User: What surface of the bacterial Clp protease adaptor ClpS does this nanobody cover?

Target: MMNGNHAMTKEKTHQDSKEEDVGLLDDIYTLLLINDDFNTFEFVIETLMELCHHTYEQAFQCAFITHNYGKCDVMHGAYSELEPIANTMLNRGLTVKIVL

Starting nanobody: EVQLVESGGGLVQPGRSLTLSCAASGSTISTLLMGWYRQAPGKQRELVAAIRGGHTLYADSVKGRFTISRDNAKNSIYLQMNSLRPEDTALYYCARIIGLSPGSNYWGQGTQVTVSS

Predicted complex (target, then binder):
């Protein structure tokens, strides 16, 4: 699983939901953009700026990397932060994955 | 609609320099995403440099050696290639970049660069 076992996770709450401070909610995930044959460079750049809050230069670099190497890390965060963004990107026709 | 004509290729020795030119007609390119691709025999086309407005990007294999530029008055882009290596041998294409994959790009006919002793 992501980041493996969190050391901080053993600090427990009264409810003993130690998954608690360190469980799934503490893992840091990566949102990957995957290359495709349908979307334009400019649409990808605009989408990354809107949804991932990239500067133009960051989005341009991610599109370039995706184009040349097949995929690019575009955002990191908790799964709950990434999932709605990924779903919006999927609905717009981009191909994305959330991974550890 | 846009027509792209490359020039400046040739045979050079390793370590030497070349400048490639791409003249565009049919559309003004000053605000367009433009680039240089290369294709070695048996390989897929690789985007080596891209320019849009004042922003440039380079493939890792050419950073520090290649420079893309644009001259708006001549409606042209250029690729300055320094410290050429045999691995840079390829057919070089100017492109108006449209797709995340290259199938929808507008292409020139290409200019051959051969780096050999």
């Amino acid at each position: 699983m992501m980041n493996g076992n969190h050391a901080m996770t053993k600090e427990k709450t009264h409810q003993d939901s130690k998954e608690e401070d360190v469980g799934l909610l503490d893992d840091i995930y990566t949102l990957l953009l995957i290359n495709d044959d349908f979307n334009t460079f400019e649409f990808v750049i605009e989408t990354l700026m809107e949804l991932c809050h990239h500067t133009y230069e960051q989005a341009f670099q991610c599109a370039f990397i995706t184009h040349n190497y097949g995929k690019c890390d575009v955002m990191h965060g908790a799964y709950s932060e990434l999932e709605p963004i990924a779903n919006t990107m999927l609905n717009r026709g981009l191909t994305v994955k959330i991974v550890l | 609609e846009v027509q792209l004509v490359e020039s400046g290729g040739g045979l050079v020795q390793p370590g030497r320099s070349l400048t490639l030119s791409c003249a565009a007609s049919g559309s003004t390119i000053s605000t367009l995403l433009m680039g240089w691709y290369r294709q070695a025999p048996g390989k897929q086309r690789e985007l080596v440099a891209a320019i849009r407005g004042g922003h440039t990007l380079y493939a890792d294999s050419v950073k520090g050696r290649f420079t893309i530029s644009r001259d708006n008055a001549k409606n042209s882009i250029y690729l300055q290639m320094n410290s050429l290596r045999p691995e840079d041998t390829a057919l070089y294409y100017c492109a108006r970049i449209i797709g995340l994959s290259p199938g929808s790009n507008y292409w020139g006919q290409g200019t051959q660069v051969t780096v050999s002793s």

Model: It covers a helical face bearing target Phe41, Phe60, Phe64 and His67, and the neighbouring loop from Asn35 to Thr40. All structures and outcomes here are computed, not measured. Numbering runs sequentially along each chain, with no antibody scheme. Each candidate carries binder substitutions made on the template, the best design so far.

User: Binder Leu33 rests against target Phe41 and Phe60. Does Leu33→Asn cost us anything in binding?

Model: Yes, predicted binding falls sharply, and no reliable complex emerges. A polar amide probably suits these aromatic rings poorly.

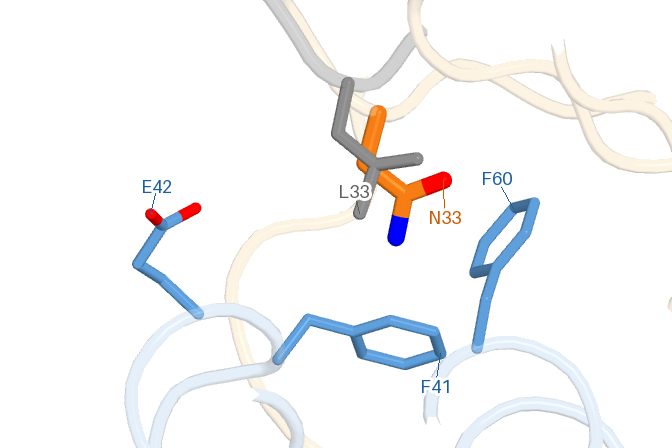
Leu33→Asn beside target Phe41 and Phe60, with the old side chain gray, the new one orange and target residues blue. In every panel, a dashed line is a polar contact in that particular model; the text follows the consensus of the predictions, so the two can differ.

User: Binder Ser101 hydrogen-bonds to target Asn35, Asp37 and the Asp36 backbone. Can you tell me whether Ser101→Leu damages the interface?

Model: Yes, predicted binding suffers badly, and the binder's placement becomes uncertain. Leucine lacks the hydroxyl and may be too greasy for this polar loop.

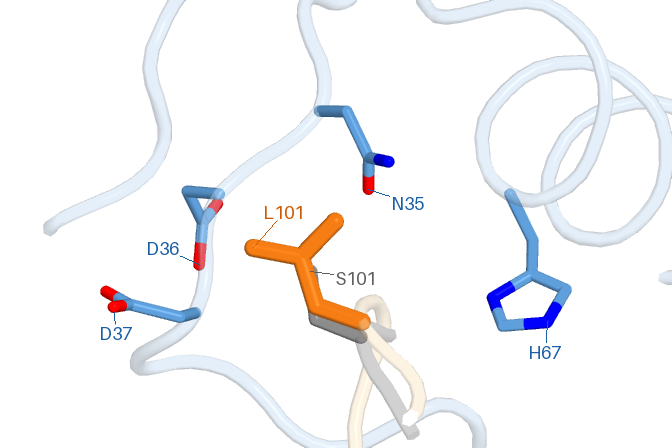
Ser101→Leu beside target Asn35, Asp36 and Asp37.

User: Binder Leu100, in CDR3, nestles among target Asn35, Val44, Ala63 and Thr66. Up, down or flat: how does Leu100→Tyr affect binding?

Model: Down, in the prediction. Tyrosine also reaches target Asp36, Phe41 and His67, but binder Ser101 loses its hydrogen bond to target Asp37, and binder Pro102 leaves His67. The larger ring may displace its neighbours.

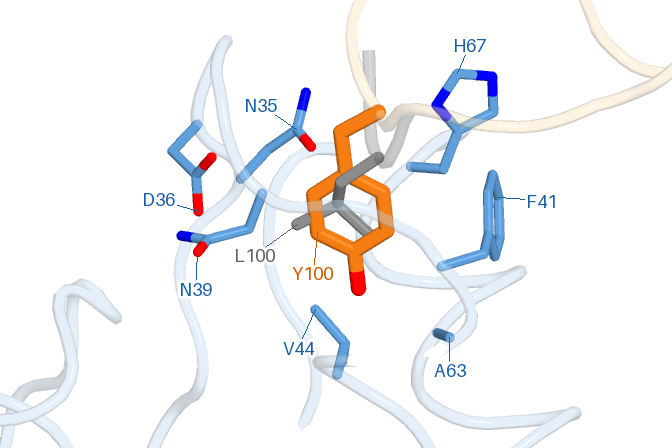
Leu100→Tyr among target Asn35, Phe41, Val44 and Ala63.

User: Binder Ala50 touches target Phe60 and Phe64, and binder Ala59 touches the latter. Does Ala50→Leu + Ala59→Val cost any binding?

Model: Yes, a large loss is predicted, with no dependable pose. The rings may leave little room, though either substitution could be responsible.

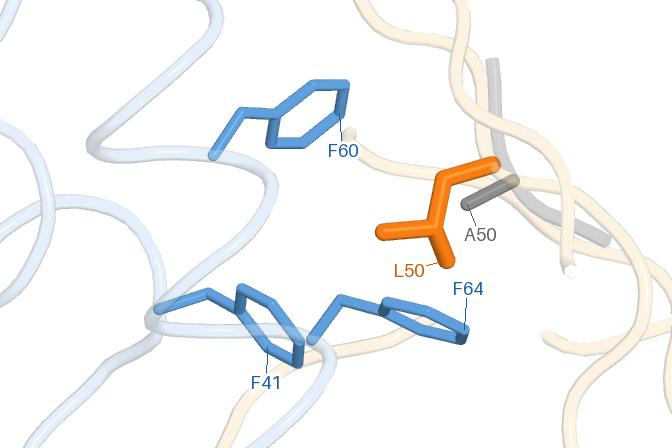
Ala50→Leu near target Phe60 and Phe64.

User: Binder Arg52 forms a salt bridge with target Glu42 and a hydrogen bond with Tyr56, while binder Ser101 holds the target loop. Would Arg52→Phe + Ser101→Arg damage the interface?

Model: Yes, modelled binding suffers. Phenylalanine lies against target Glu42, Tyr56 and Phe60, and the new arginine pairs with target Asp37. These contacts apparently fail to repay the lost polar bonds, but neither substitution is tested alone.

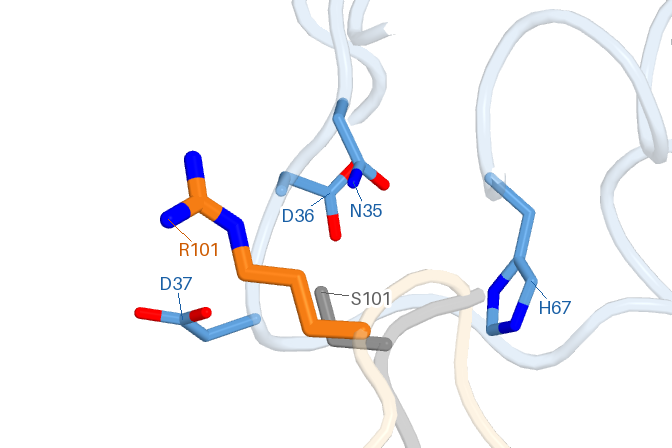
Ser101→Arg beside target Asn35, Asp36 and Asp37.

User: Binder Leu57 touches target Gln61 and, like binder Ala50, target Phe60 and Phe64. Up, down or flat for Ala50→Tyr + Leu57→Met?

Model: Far down, by prediction, and no convincing arrangement remains. Crowding at position 50 is again plausible, though methionine could contribute.

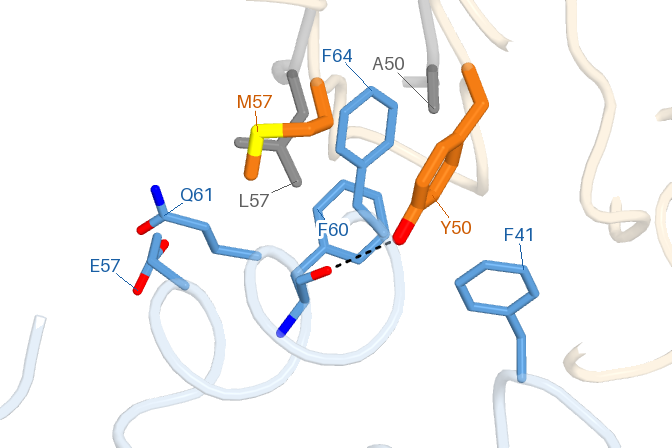
Ala50→Tyr + Leu57→Met near target Phe60, Gln61 and Phe64.

User: Does Leu57→Asn, at that same CDR2 site, cost us any binding?

Model: No, it gains predicted binding and becomes the template. Asparagine still touches target Phe60, Gln61 and Phe64, so the contacts do not explain the gain.

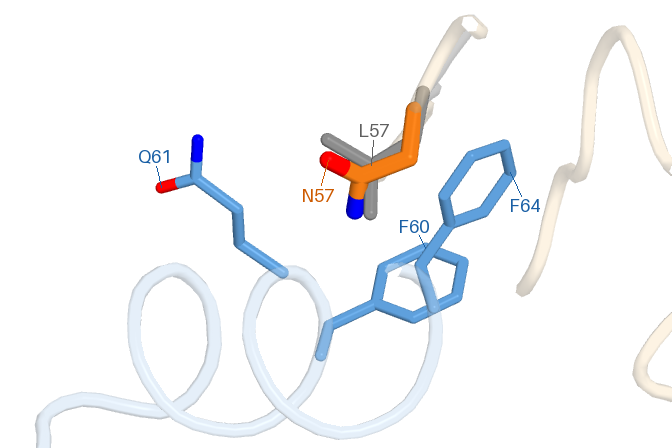
Leu57→Asn against target Phe60, Gln61 and Phe64.

User: Binder Arg52 still engages target Glu42 and Tyr56, and binder Pro102 leans on target His67. Does Arg52→Lys + Pro102→Leu harm the interface?

Model: No, binding is expected to benefit, and both substitutions enter the template. Lysine keeps the salt bridge without the Tyr56 bond, and leucine stays on His67. Binder Ser101 loses its bonds to target Asn35 and Asp36, so the contacts offer no clear reason.

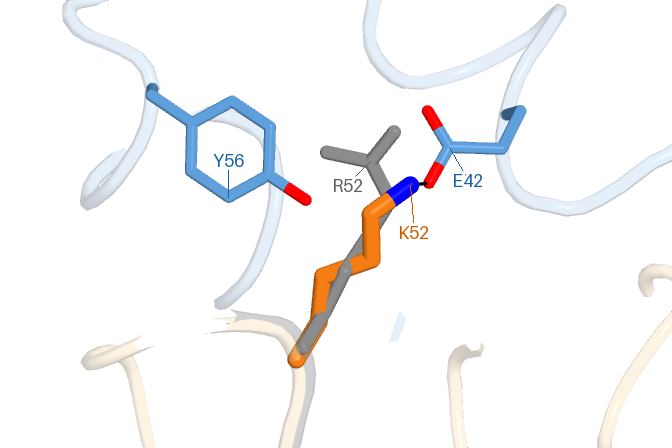
Arg52→Lys near target Glu42 and Tyr56.

User: Binder Leu102 now touches target His67, while binder Ser104 has no lasting partner. Up, down or flat for Leu102→Glu + Ser104→Arg?

Model: Up, as computed, and this candidate becomes the template. Glutamate only grazes His67, but arginine hydrogen-bonds to the target Phe38 backbone. Binder Ser101 also bonds to the target Asp36 backbone, and binder Leu100 gains contact with target Thr66. Together the substitutions may seat CDR3 better.

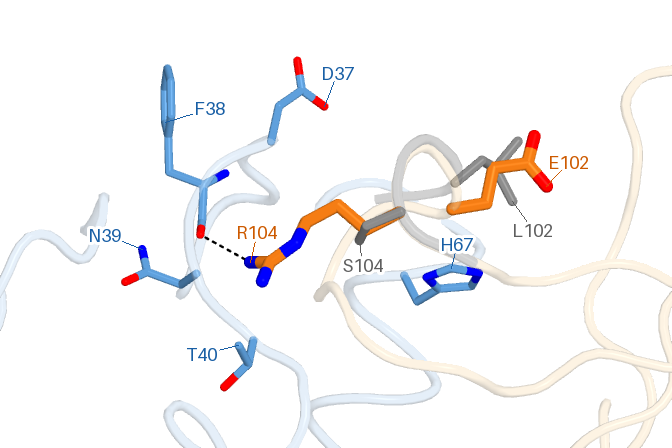
Leu102→Glu + Ser104→Arg near target Asp37, Phe38 and His67.

User: Binder Asn57 meets target Phe60, Gln61 and Phe64. Does Asn57→Ala cost anything?

Model: No cost; predicted binding holds, and the template stays. Alanine retains both rings, while the backbone of binder Thr56 bonds to Gln61, perhaps compensating for the missing amide.

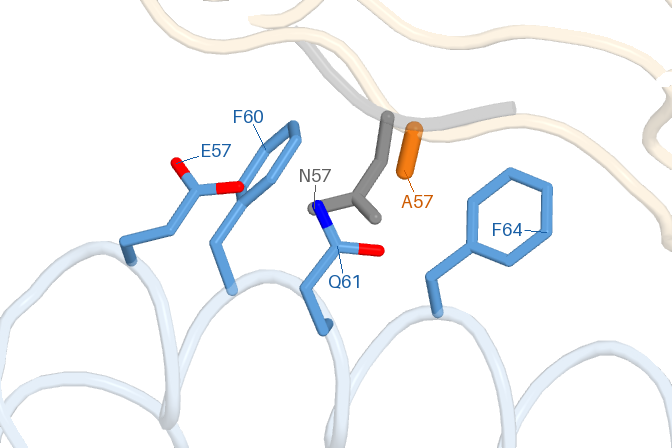
Asn57→Ala beside target Phe60, Gln61 and Phe64.

User: Binder Lys52 pairs with target Glu42. Would changing it along with that asparagine, as Lys52→Ala + Asn57→Val, damage the interface?

Model: No, modelled binding holds, leaving the template unchanged. Both new residues touch target Phe60, and valine also meets Phe64. The salt bridge seems dispensable, or the new packing offsets its loss.

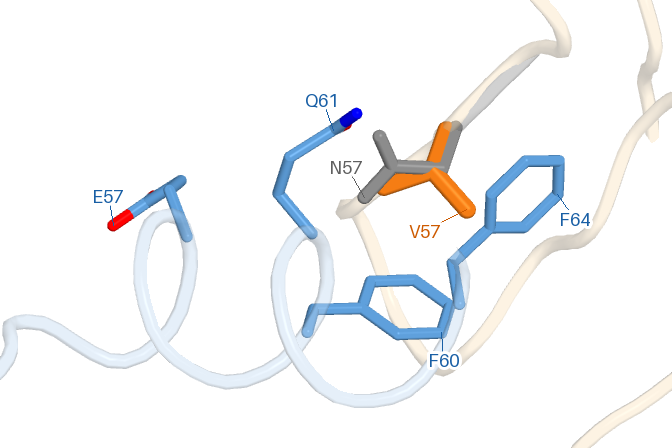
Asn57→Val beside target Phe60, Gln61 and Phe64.

User: Binder Arg104 bonds to the target Phe38 backbone. Up, down or flat for Arg104→Val?

Model: Down, the prediction says. Valine finds no stable partner, and binder Ser101 loses its bonds to target Asp36. The long arginine probably helps fasten CDR3 to this loop.

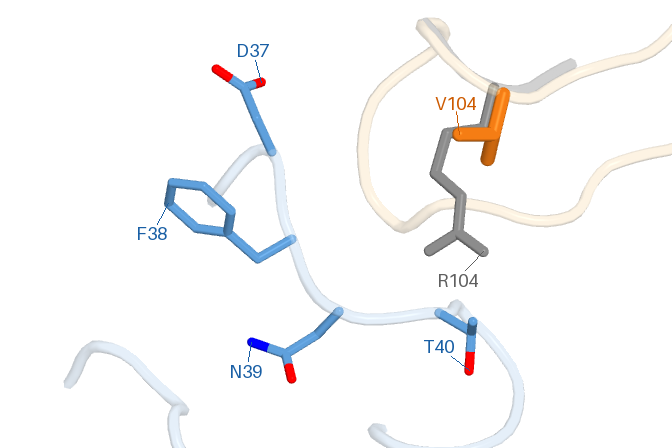
Arg104→Val near target Asp37, Phe38 and Asn39.

User: Binder Ile51 merely brushes target Phe60. Does Ile51→Gln cost any binding?

Model: No, computed binding is about level, and the template stands. Glutamine is equally peripheral, which probably explains the tolerance.

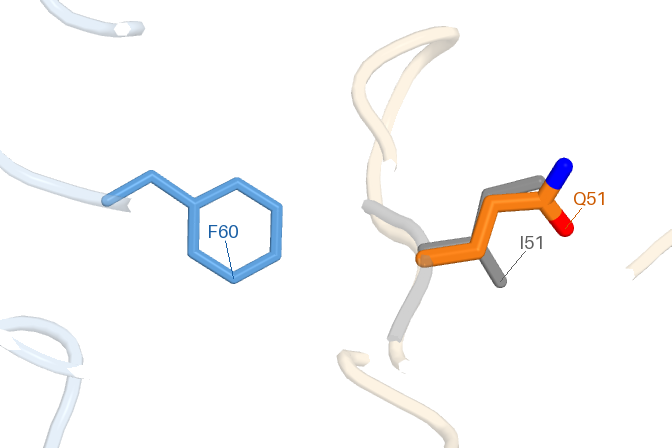
Ile51→Gln near target Phe60.

User: Binder Ile98 bonds backbone to backbone with target Phe41, and binder Arg104 reaches target Phe38. Would Ile98→Leu + Arg104→Asn damage the interface?

Model: Yes, binding is predicted to suffer. Leucine preserves the backbone bond, but asparagine loses Phe38. That loss is the likelier cause, given the valine result, though leucine may contribute.

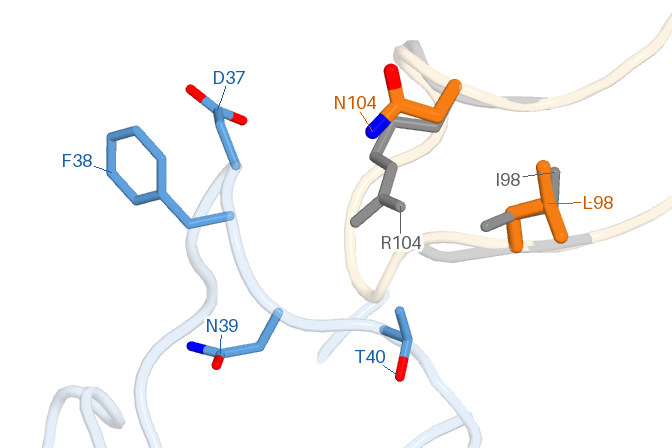
Ile98→Leu + Arg104→Asn near target Phe38, Asn39 and Thr40.

User: Back at binder Asn57, on target Phe60, Gln61 and Phe64, is Asn57→Val alone up, down or flat?

Model: Flat, as modelled, so asparagine stays. Valine keeps the rings and drops Gln61, while binder Ala59 replaces binder Ala50 against Phe64. This site seems to accept several compact side chains.

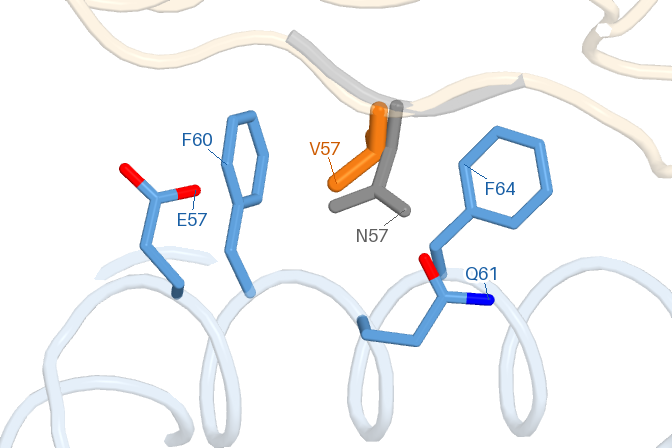
Asn57→Val near target Glu57, Phe60, Gln61 and Phe64.

User: Binder Thr56 skims target Glu57 and Phe60, and binder Lys52 has its salt bridge to target Glu42. Does Lys52→Ala + Thr56→Asp cost us anything?

Model: No, expected binding holds, with no change of template. Alanine again contacts Phe60, which aspartate hardly reaches. This too suggests that the salt bridge is optional.

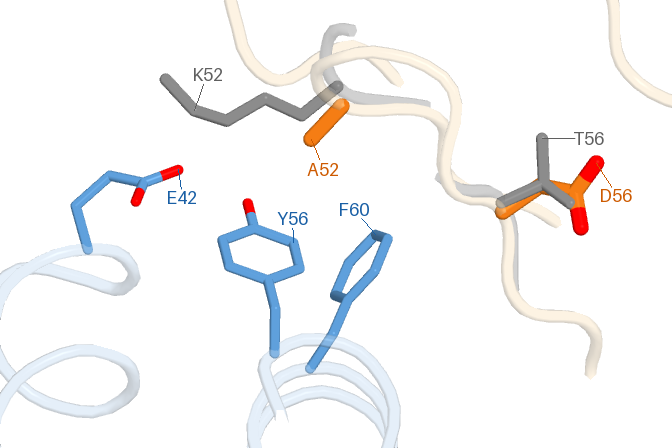
Lys52→Ala + Thr56→Asp near target Glu42, Tyr56 and Phe60.

User: Binder Gly99 lightly touches target Asn39, Thr40, Phe41 and His67, next to binder Ile98 and its backbone bond. Does Ile98→Val + Gly99→Lys harm the interface?

Model: Yes, predicted binding weakens. Valine keeps that bond, while lysine bonds to the target Phe38 backbone and contacts Thr40. However, binder Arg104 loses its Phe38 bond, and binder Ser101 loses one to target Asp36. Lysine may be displacing better contacts, though valine's part is unknown.

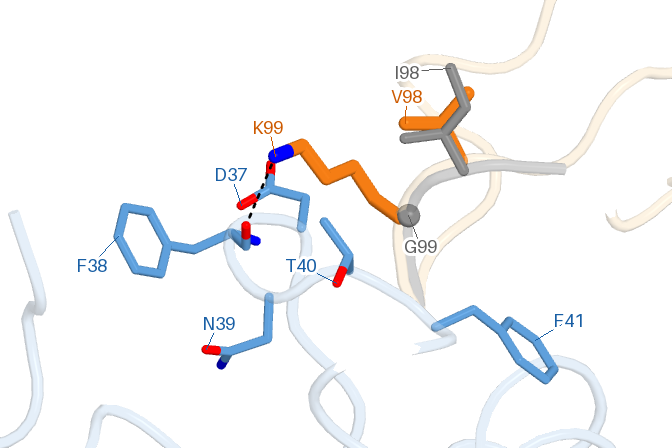
Ile98→Val + Gly99→Lys beside target Phe38, Thr40 and Phe41.

User: Binder Tyr58 only grazes target Phe64. Changing it with that same glycine, is Tyr58→Arg + Gly99→Thr up, down or flat?

Model: Down, by prediction. The new arginine stays marginal, while threonine bonds to target Asp37 and presses on Phe38 and Asn39. The same bonds from binder Ser101 and Arg104 disappear, suggesting that a side chain at 99 disturbs CDR3, although neither candidate isolates it.

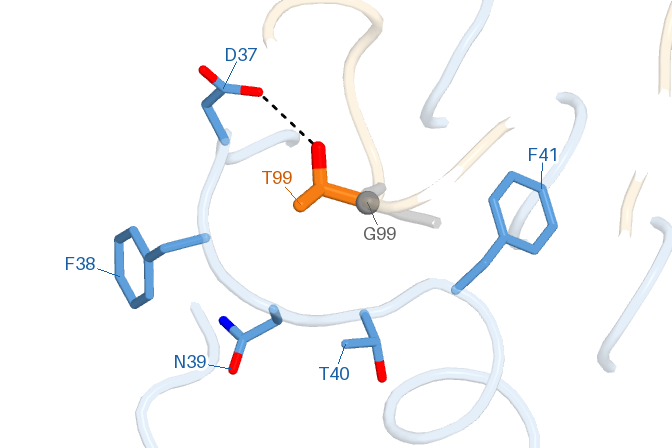
Gly99→Thr beside target Asp37, Phe38 and Asn39.

User: In the template, binder Ser101 bonds to target Asp37 and the Asp36 backbone. Does Ser101→Tyr cost any binding?

Model: Yes, predicted binding drops steeply. Tyrosine rests on Asp37 but makes none of those hydrogen bonds, which probably accounts for the loss.

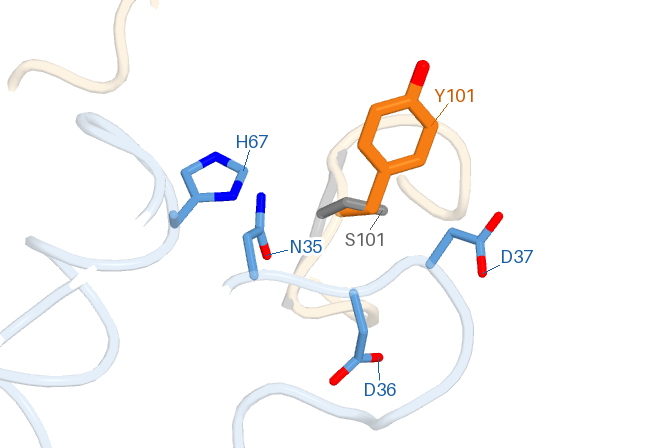
Ser101→Tyr beside target Asn35, Asp36 and Asp37.

User: Which design comes out best overall?

Model: The template carrying Arg52→Lys + Leu57→Asn + Pro102→Glu + Ser104→Arg does. It is predicted to bind far better than the start, with a confidently modelled interface.

Final nanobody: EVQLVESGGGLVQPGRSLTLSCAASGSTISTLLMGWYRQAPGKQRELVAAIKGGHTNYADSVKGRFTISRDNAKNSIYLQMNSLRPEDTALYYCARIIGLSEGRNYWGQGTQVTVSS

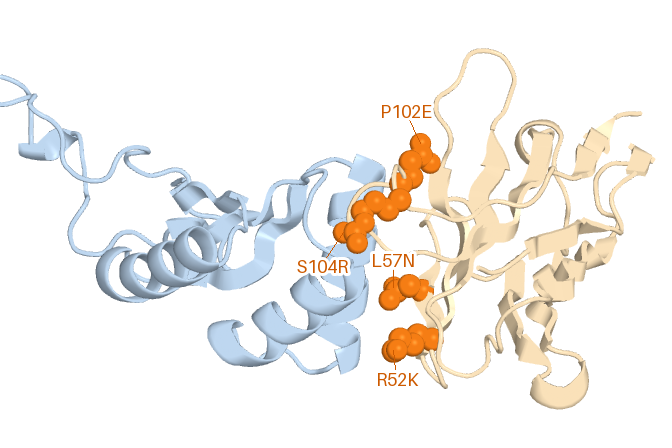
The final complex, with the target pale blue, the binder pale orange and side chains that differ from the start as orange spheres.

User: What does this target want from a binder?

Model: The predictions favor a CDR3 fitted closely to the target loop. That means backbone bonds from binder Ile98 and Leu100, glycine at 99, leucine rather than tyrosine at 100, serine at 101 for target Asp36 and Asp37, and arginine at 104 to reach the target Phe38 backbone.

On the aromatic face, they favor hydrophobic binder Leu33, probably a small residue at 50, and asparagine, alanine or valine at 57. Binder Tyr37, Leu47, His55 and Ile97 also contact this face but are untested, while positions 51, 52 and 56 tolerate some variation.

The predictions argue against a polar residue at binder position 33, a bulky one at 101 or a short one at 104, and less directly against added bulk at 50 or 99.